Minibinder variants against a secreted protein from Actinomycetes

The target is a secreted protein from Actinomycetes, or possibly one domain of it: MSRTRLERVRAAVGIASLALQQIEDDLGADDVDQAELAAILRELIEDTDPPGGFLAALAQLLTVAAKRAEQIEPDRDGDASCPLYEAAALLTDNAGMRLIWAANSLDSQGVSA

The starting binder is: GARERERARLLNSRAQSRAPLAGIAQNMAEVRAFVEVNGGKMSERDLRAIADVLERGEKRYAFAQRRLEKSLRELAAL

Predicted complex (target, then binder):
């Protein structure tokens, strides 16, 4: 019997969770230094050229969901779509900025100190 | 009745429209403050990312403000 769409999504989320666990395990290695930590944090950040980063991928997923909510939403006000667009922006513009600040601190303060 | 339900819907729309405004403004202020202190030590890539966030923040703020103004106008018409 073939899986439902929701069952496929659940399986995909499980795979994503395992990938995140691998990154967590790597960050826990005793020999991760300042430069490597900064580089790892930058892998998570949205990058417009070339595109990459976990935050950008998650934000795009939420943007697709927001667009579907607009198509499905029966009337007005963007009651579902606006919070989803906002969630996407929070990932790139708020969380992503903090990752940049942390990576910058690991890079630039190490040089000047 | 119908008017009461419409008012409740508009009050919720007003709350949802207003909620992001302070957060957007605060984030842009924090981004600008960080650059003011650290900008001389930031890479070109990081400075471009900051500029993009500020540009997007201005657009998000304007959109949320227009949505809020619409909700307030509709409430005033009830």

All structures and changes in binding described here are computed predictions, not measurements.

The first trial changes phenylalanine 34 to tyrosine, and this variant is predicted to bind more strongly than the starting design. Both rings, on the binder's first helix, rest against target Trp101. Tyrosine keeps that aromatic packing and adds a hydroxyl, though no new contact explains the gain. This variant becomes the working design.

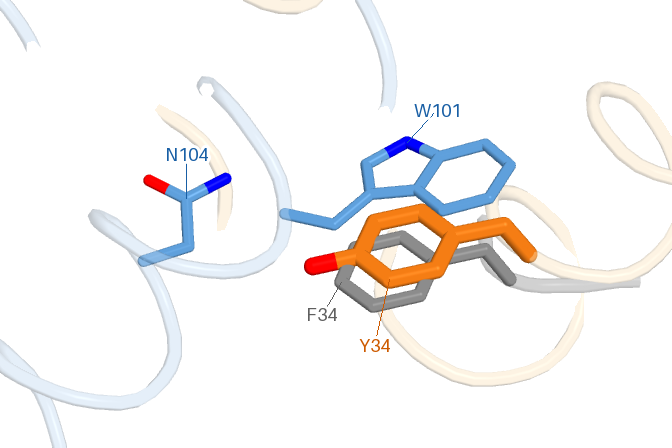
Phenylalanine 34 to tyrosine beside target Trp101 and Asn104, with the old side chain gray, the new one orange and target residues blue. Only one of the repeated predictions is pictured each time, with dashes for its possible hydrogen bonds; the text goes by what most predictions agree on, which may be fewer bonds.

The valine 31 to methionine mutant looks like a step backward in the prediction. Either side chain lies against target Met97 and Trp101, and binder Arg67 gains a hydrogen bond to the backbone of target Gly78. These contacts do not account for the decline. Val31 stays.

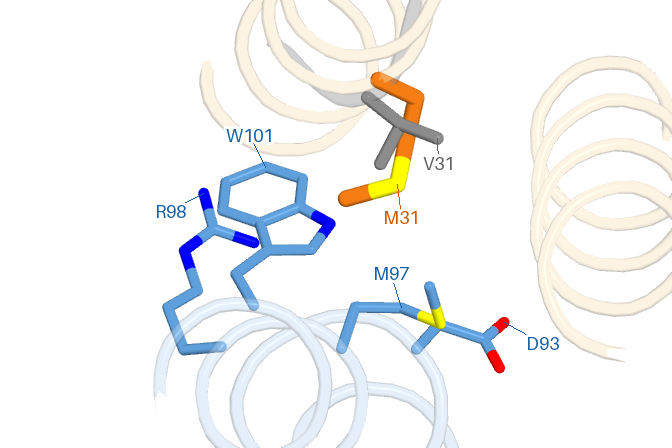
Valine 31 to methionine, with target Asp93, Met97, Arg98 and Trp101.

Here tyrosine 34 to tryptophan and arginine 60 to serine are examined together. Predicted binding is greatly diminished, and the binder cannot be placed reliably. Arg60, on its second helix, forms salt bridges with target Glu86 and Asp93 and leans on Ala89. Serine has neither the charge nor the reach for this, though the larger ring at 34 may also matter. Neither edit is kept.

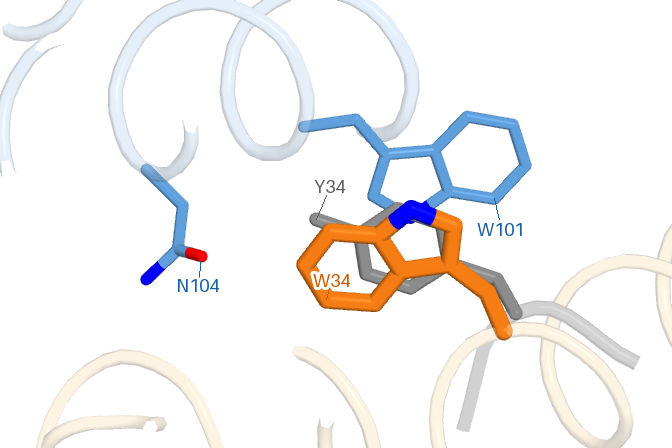
Tyrosine 34 to tryptophan, with target Trp101 and Asn104.

The variant with isoleucine 24 to glycine and arginine 45 to tyrosine is predicted to be a weaker binder than the working design, with an uncertain position on the target. Binder Ile24 has no consistent target contact, but glycine may destabilize the first helix. Tyrosine cannot reproduce the salt bridge from binder Arg45 to target Glu46. Either edit could be responsible, and both are dropped.

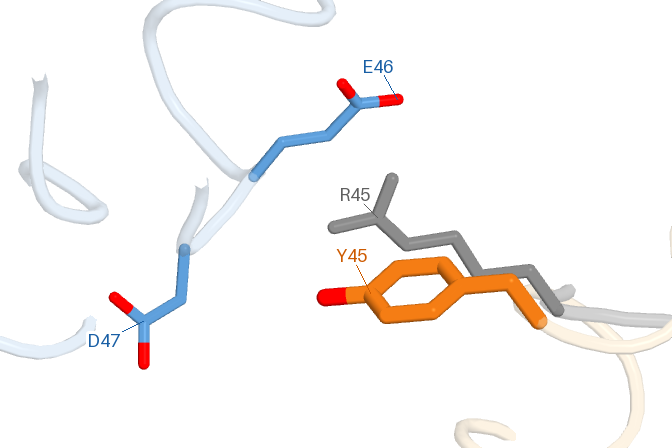
Arginine 45 to tyrosine, with target Glu46 and Asp47.

Honestly, the glutamate 30 to isoleucine mutant looks like a setback for predicted binding. Binder Glu30 pairs with target Arg98, and with isoleucine in its place no dependable complex emerges. The likely cost is the loss of a negative partner for that arginine. Glu30 is retained.

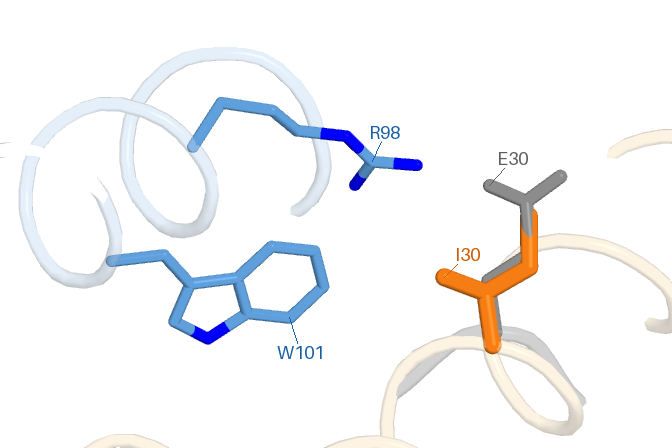
Glutamate 30 to isoleucine, with target Arg98 and Trp101.

This trial examines arginine 60 to histidine with arginine 67 to lysine. Modelled binding falls sharply, leaving the binder's placement unclear. Histidine is shorter than arginine and mostly neutral, so it probably cannot bridge target Glu86 and Asp93. Lysine keeps the charge of binder Arg67 but may not match its packing against target Cys82. The effects cannot be separated, and both arginines stay.

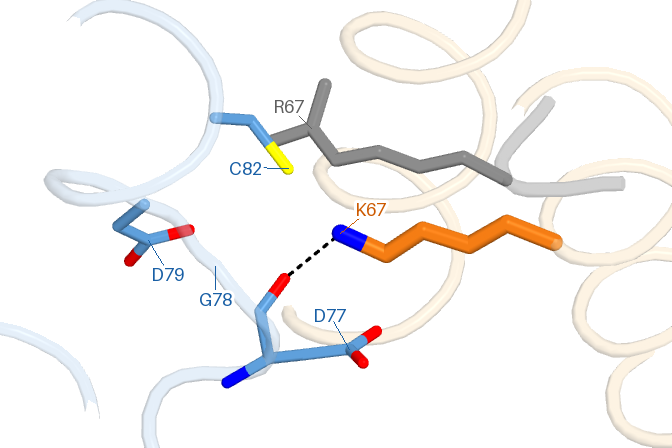
Arginine 67 to lysine, with target Asp77, Gly78, Asp79 and Cys82.

The proline 20 to phenylalanine variant is predicted to be a stronger binder than the working design. Proline only grazes target Glu86, whereas the phenyl ring spreads over target Cys82, Pro83 and Glu86. Binder Arg9 also gains packing against target Arg76 and Asp79 and a salt bridge to the latter. The broader contact probably helps, as may removing a proline from the first helix. Phe20 is carried forward.

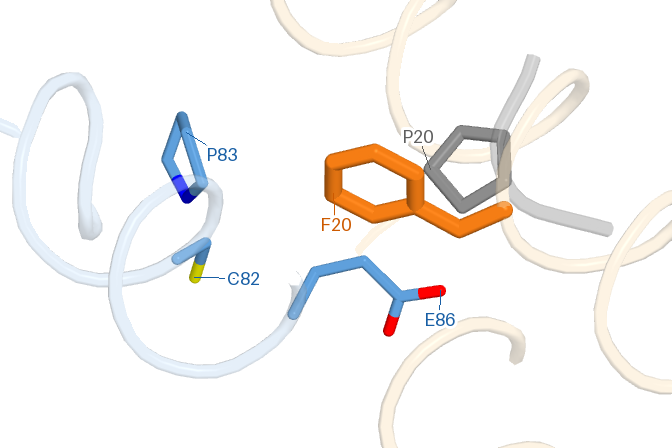
Proline 20 to phenylalanine, with target Cys82, Pro83 and Glu86.

The mutant combining asparagine 27 to tyrosine and lysine 41 to threonine looks like a large step backward in the prediction, and yields no trustworthy bound structure. Binder Asn27 hydrogen bonds to target Asn94, Arg98 and the backbone of Asp93, while binder Lys41 merely brushes target Val111. A bulky ring may not fit the polar site at 27, although the second edit cannot be ruled out. Both are discarded.

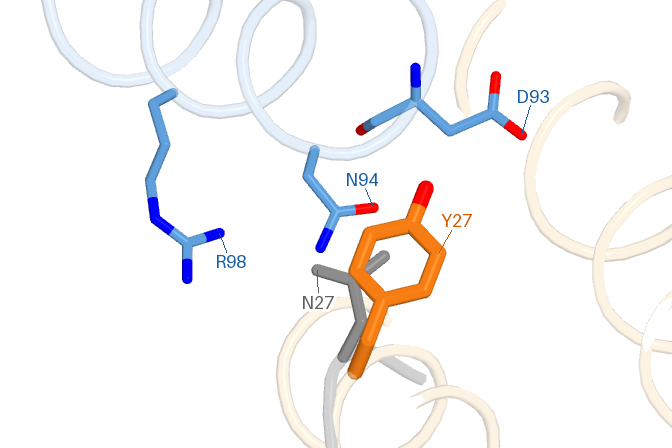
Asparagine 27 to tyrosine, with target Asp93, Asn94 and Arg98.

Here phenylalanine 20 to aspartate and aspartate 46 to threonine are examined. Computed binding is much reduced. Binder Asp20 gives up the ring's contacts with target Cys82 and Pro83 and puts a negative charge against Glu86. On the second helix, Thr46 loses the salt bridge to target Arg42 and only skims Ile100 and Asn104. Repulsion and the lost charge pair plausibly both contribute, and the working design is unchanged.

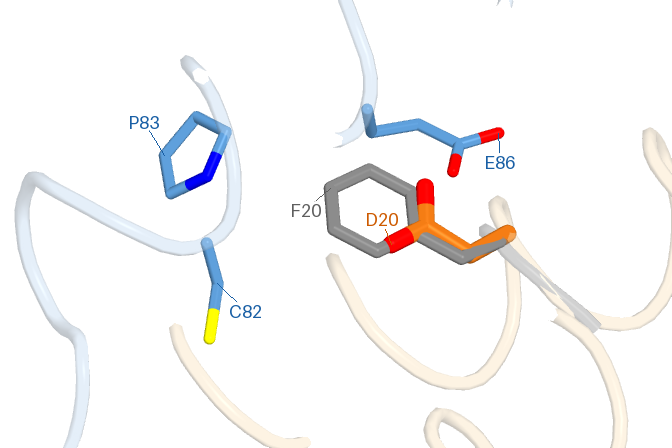
Phenylalanine 20 to aspartate, with target Cys82, Pro83 and Glu86.

The glutamine 16 to methionine variant is about the same as the working design in predicted binding. Both side chains reach from the first helix to target Pro83, although binder Arg9 stops packing against target Arg76. Their similar length may let either cover the proline. Gln16 stays.

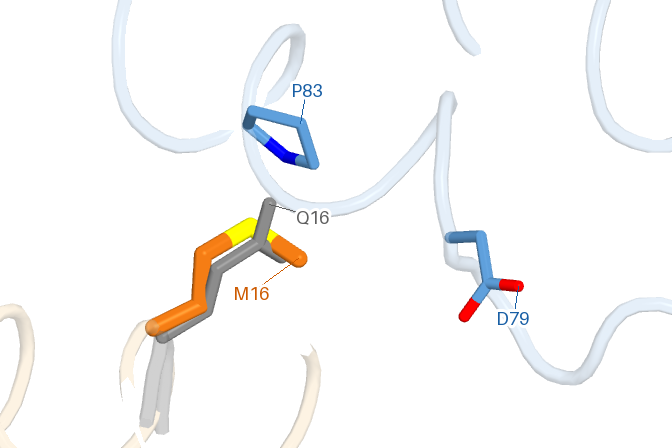
Glutamine 16 to methionine, with target Asp79 and Pro83.

Honestly, the mutant with alanine 64 to isoleucine and glutamate 74 to lysine looks like a large improvement in predicted binding. Late in the second helix, Glu74 sits near the similarly charged target Asp77, whereas Lys74 forms a salt bridge with it. Ile64 lightly contacts target Cys82 and Glu86, where alanine has no regular partner. Binder Arg67 gains a salt bridge to target Asp79, and binder Phe63 leaves target Cys82. Turning repulsion into attraction is a plausible reason, but neither edit is tested alone. Both enter the working design.

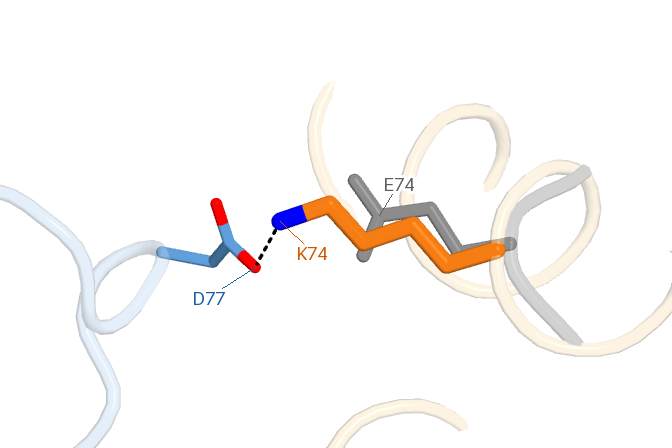
Glutamate 74 to lysine, with target Asp77.

This trial examines aspartate 46 to threonine with arginine 60 to asparagine. Expected binding drops steeply. The neutral replacements make only glancing contacts, losing the salt bridges from binder position 46 to target Arg42 and from position 60 to target Glu86 and Asp93. Binder Phe20 also slips off target Cys82 and Pro83, suggesting that the disturbance spreads along the interface. Neither edit is kept.

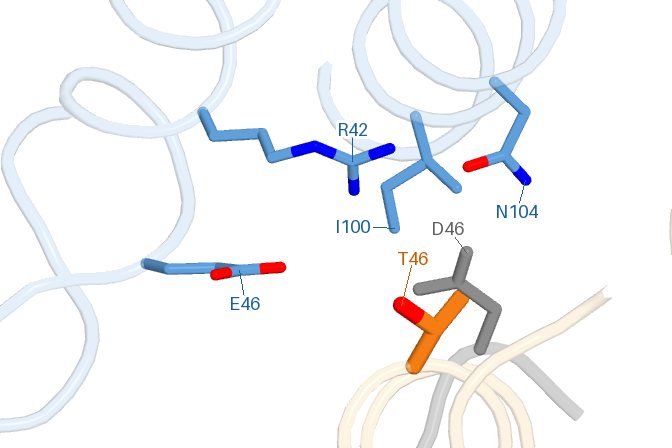
Aspartate 46 to threonine, with target Arg42, Glu46, Ile100 and Asn104.

The isoleucine 64 to asparagine variant is predicted to bind about as well as the working design. Asparagine keeps a faint contact with target Glu86 but none with Cys82, where binder Phe63 takes over packing from Phe20. Position 64 apparently need not be hydrophobic, which points toward Lys74 as the source of the earlier gain without proving it. Ile64 remains.

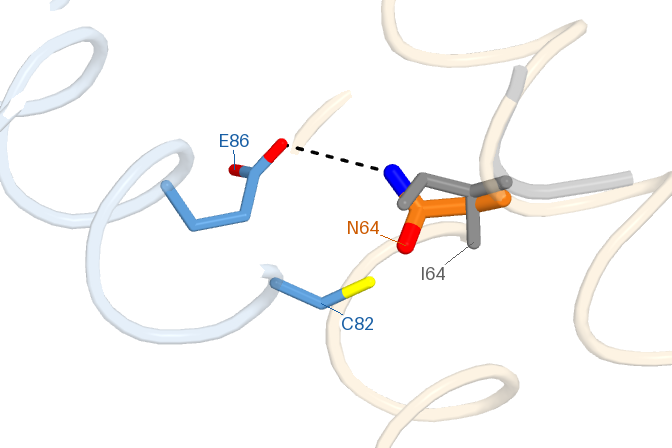
Isoleucine 64 to asparagine, with target Cys82 and Glu86.

The mutant with asparagine 27 to aspartate and alanine 49 to arginine looks like a wash in the prediction. Binder Asp27 keeps the hydrogen bond to target Asn94 but loses those to Asp93 and Arg98. Binder Arg49 settles against target Ile100, which alanine hardly reaches, while binder Val31 and Asp46 lose their packing with target Met97 and Ile100, respectively. Gains and losses may cancel, or both may be small. The edits are not adopted.

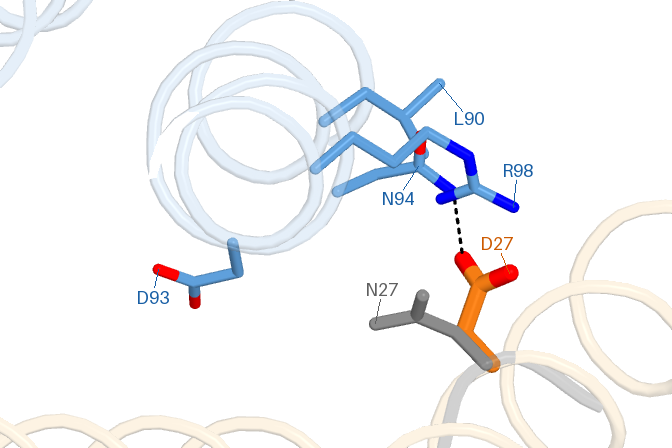
Asparagine 27 to aspartate, with target Leu90, Asp93, Asn94 and Arg98.

Here phenylalanine 20 to leucine is examined. Predicted binding is greatly diminished by it. Leucine still meets target Glu86 but misses Cys82 and Pro83. Since leucine is hydrophobic and suits a helix, those properties alone seem insufficient, and the breadth of the ring probably matters. Phe20 stays.

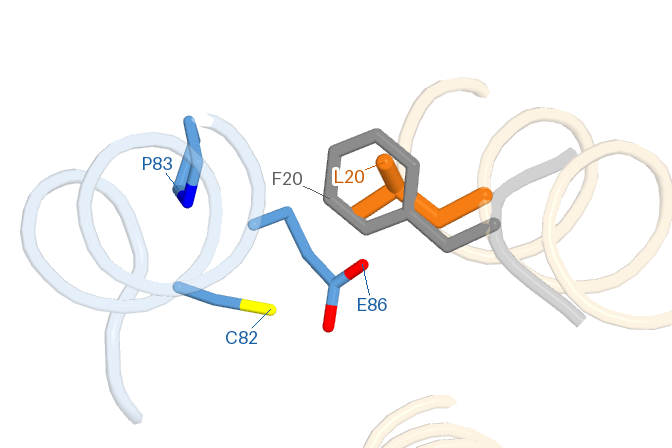
Phenylalanine 20 to leucine, with target Cys82, Pro83 and Glu86.

The variant with valine 31 to tryptophan and tyrosine 34 to methionine is predicted to be a far weaker binder than the working design. The new side chains keep the respective contacts with target Met97 and Trp101. However, binder Asn27 loses its hydrogen bond to the backbone of target Asp93 and its packing against Asn94, and binder Asp46 loses its salt bridge to target Arg42. Extra bulk at 31 may shift the helices, though losing the ring at 34 could also contribute. Both edits are dropped.

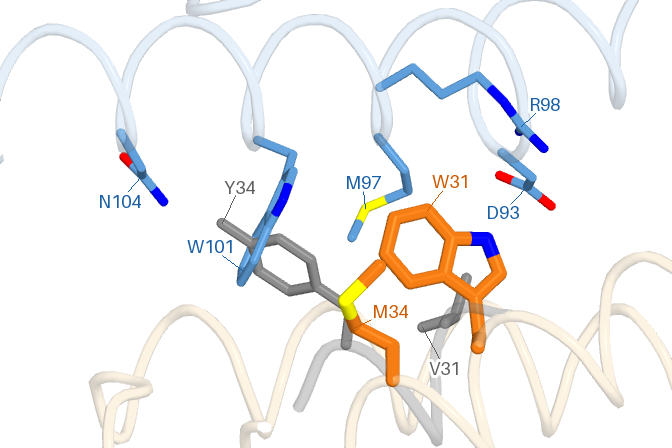
Valine 31 to tryptophan and tyrosine 34 to methionine, with target Asp93, Met97, Arg98, Trp101 and Asn104.

The best design overall carries proline 20 to phenylalanine, phenylalanine 34 to tyrosine, alanine 64 to isoleucine and glutamate 74 to lysine. Its interface is modelled with confidence, and it is predicted to bind far better than the start. Its sequence is: GARERERARLLNSRAQSRAFLAGIAQNMAEVRAYVEVNGGKMSERDLRAIADVLERGEKRYAFIQRRLEKSLRKLAAL

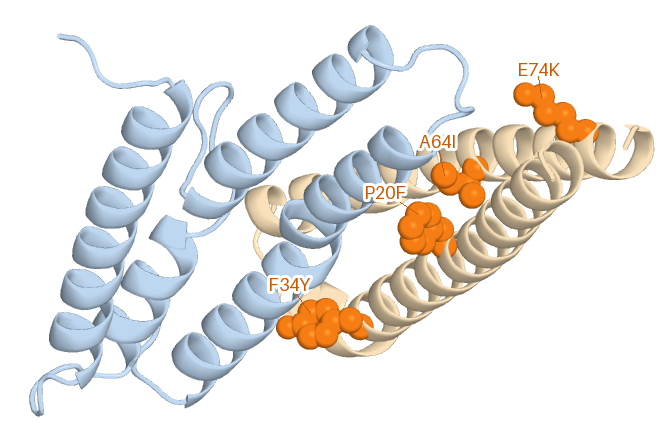
The final complex, with the target pale blue, the binder pale orange and side chains that differ from the start as orange spheres.

On the binder's first helix, the predictions favor a broad aromatic ring at 20 over target Cys82, Pro83 and Glu86, a compact valine at 31 against target Met97, and tyrosine at 34 against target Trp101. Between these, they favor a small hydrogen-bonding residue at 27 near target Asn94 and an acidic one at 30 facing target Arg98.

On the second helix, the predictions favor matching the target's charges: aspartate at 46 for target Arg42, arginine at 60 for target Glu86 and Asp93, and positive residues at 67 and 74 for the target loop holding Asp77 and Asp79. This evidence comes from paired edits, so each individual contribution is less certain. The modelled interface also uses binder Arg9 and Lys70 at that loop, Arg56 at target Asp93, and Ile50 and Val53 at target Met97, none of which is varied. Binder positions 16 and 64 appear tolerant. The predictions argue against acidic residues facing target Asp77 or Glu86, bulky side chains at 27 or 31, smaller ones at 20, and neutral replacements for the residues that form salt bridges.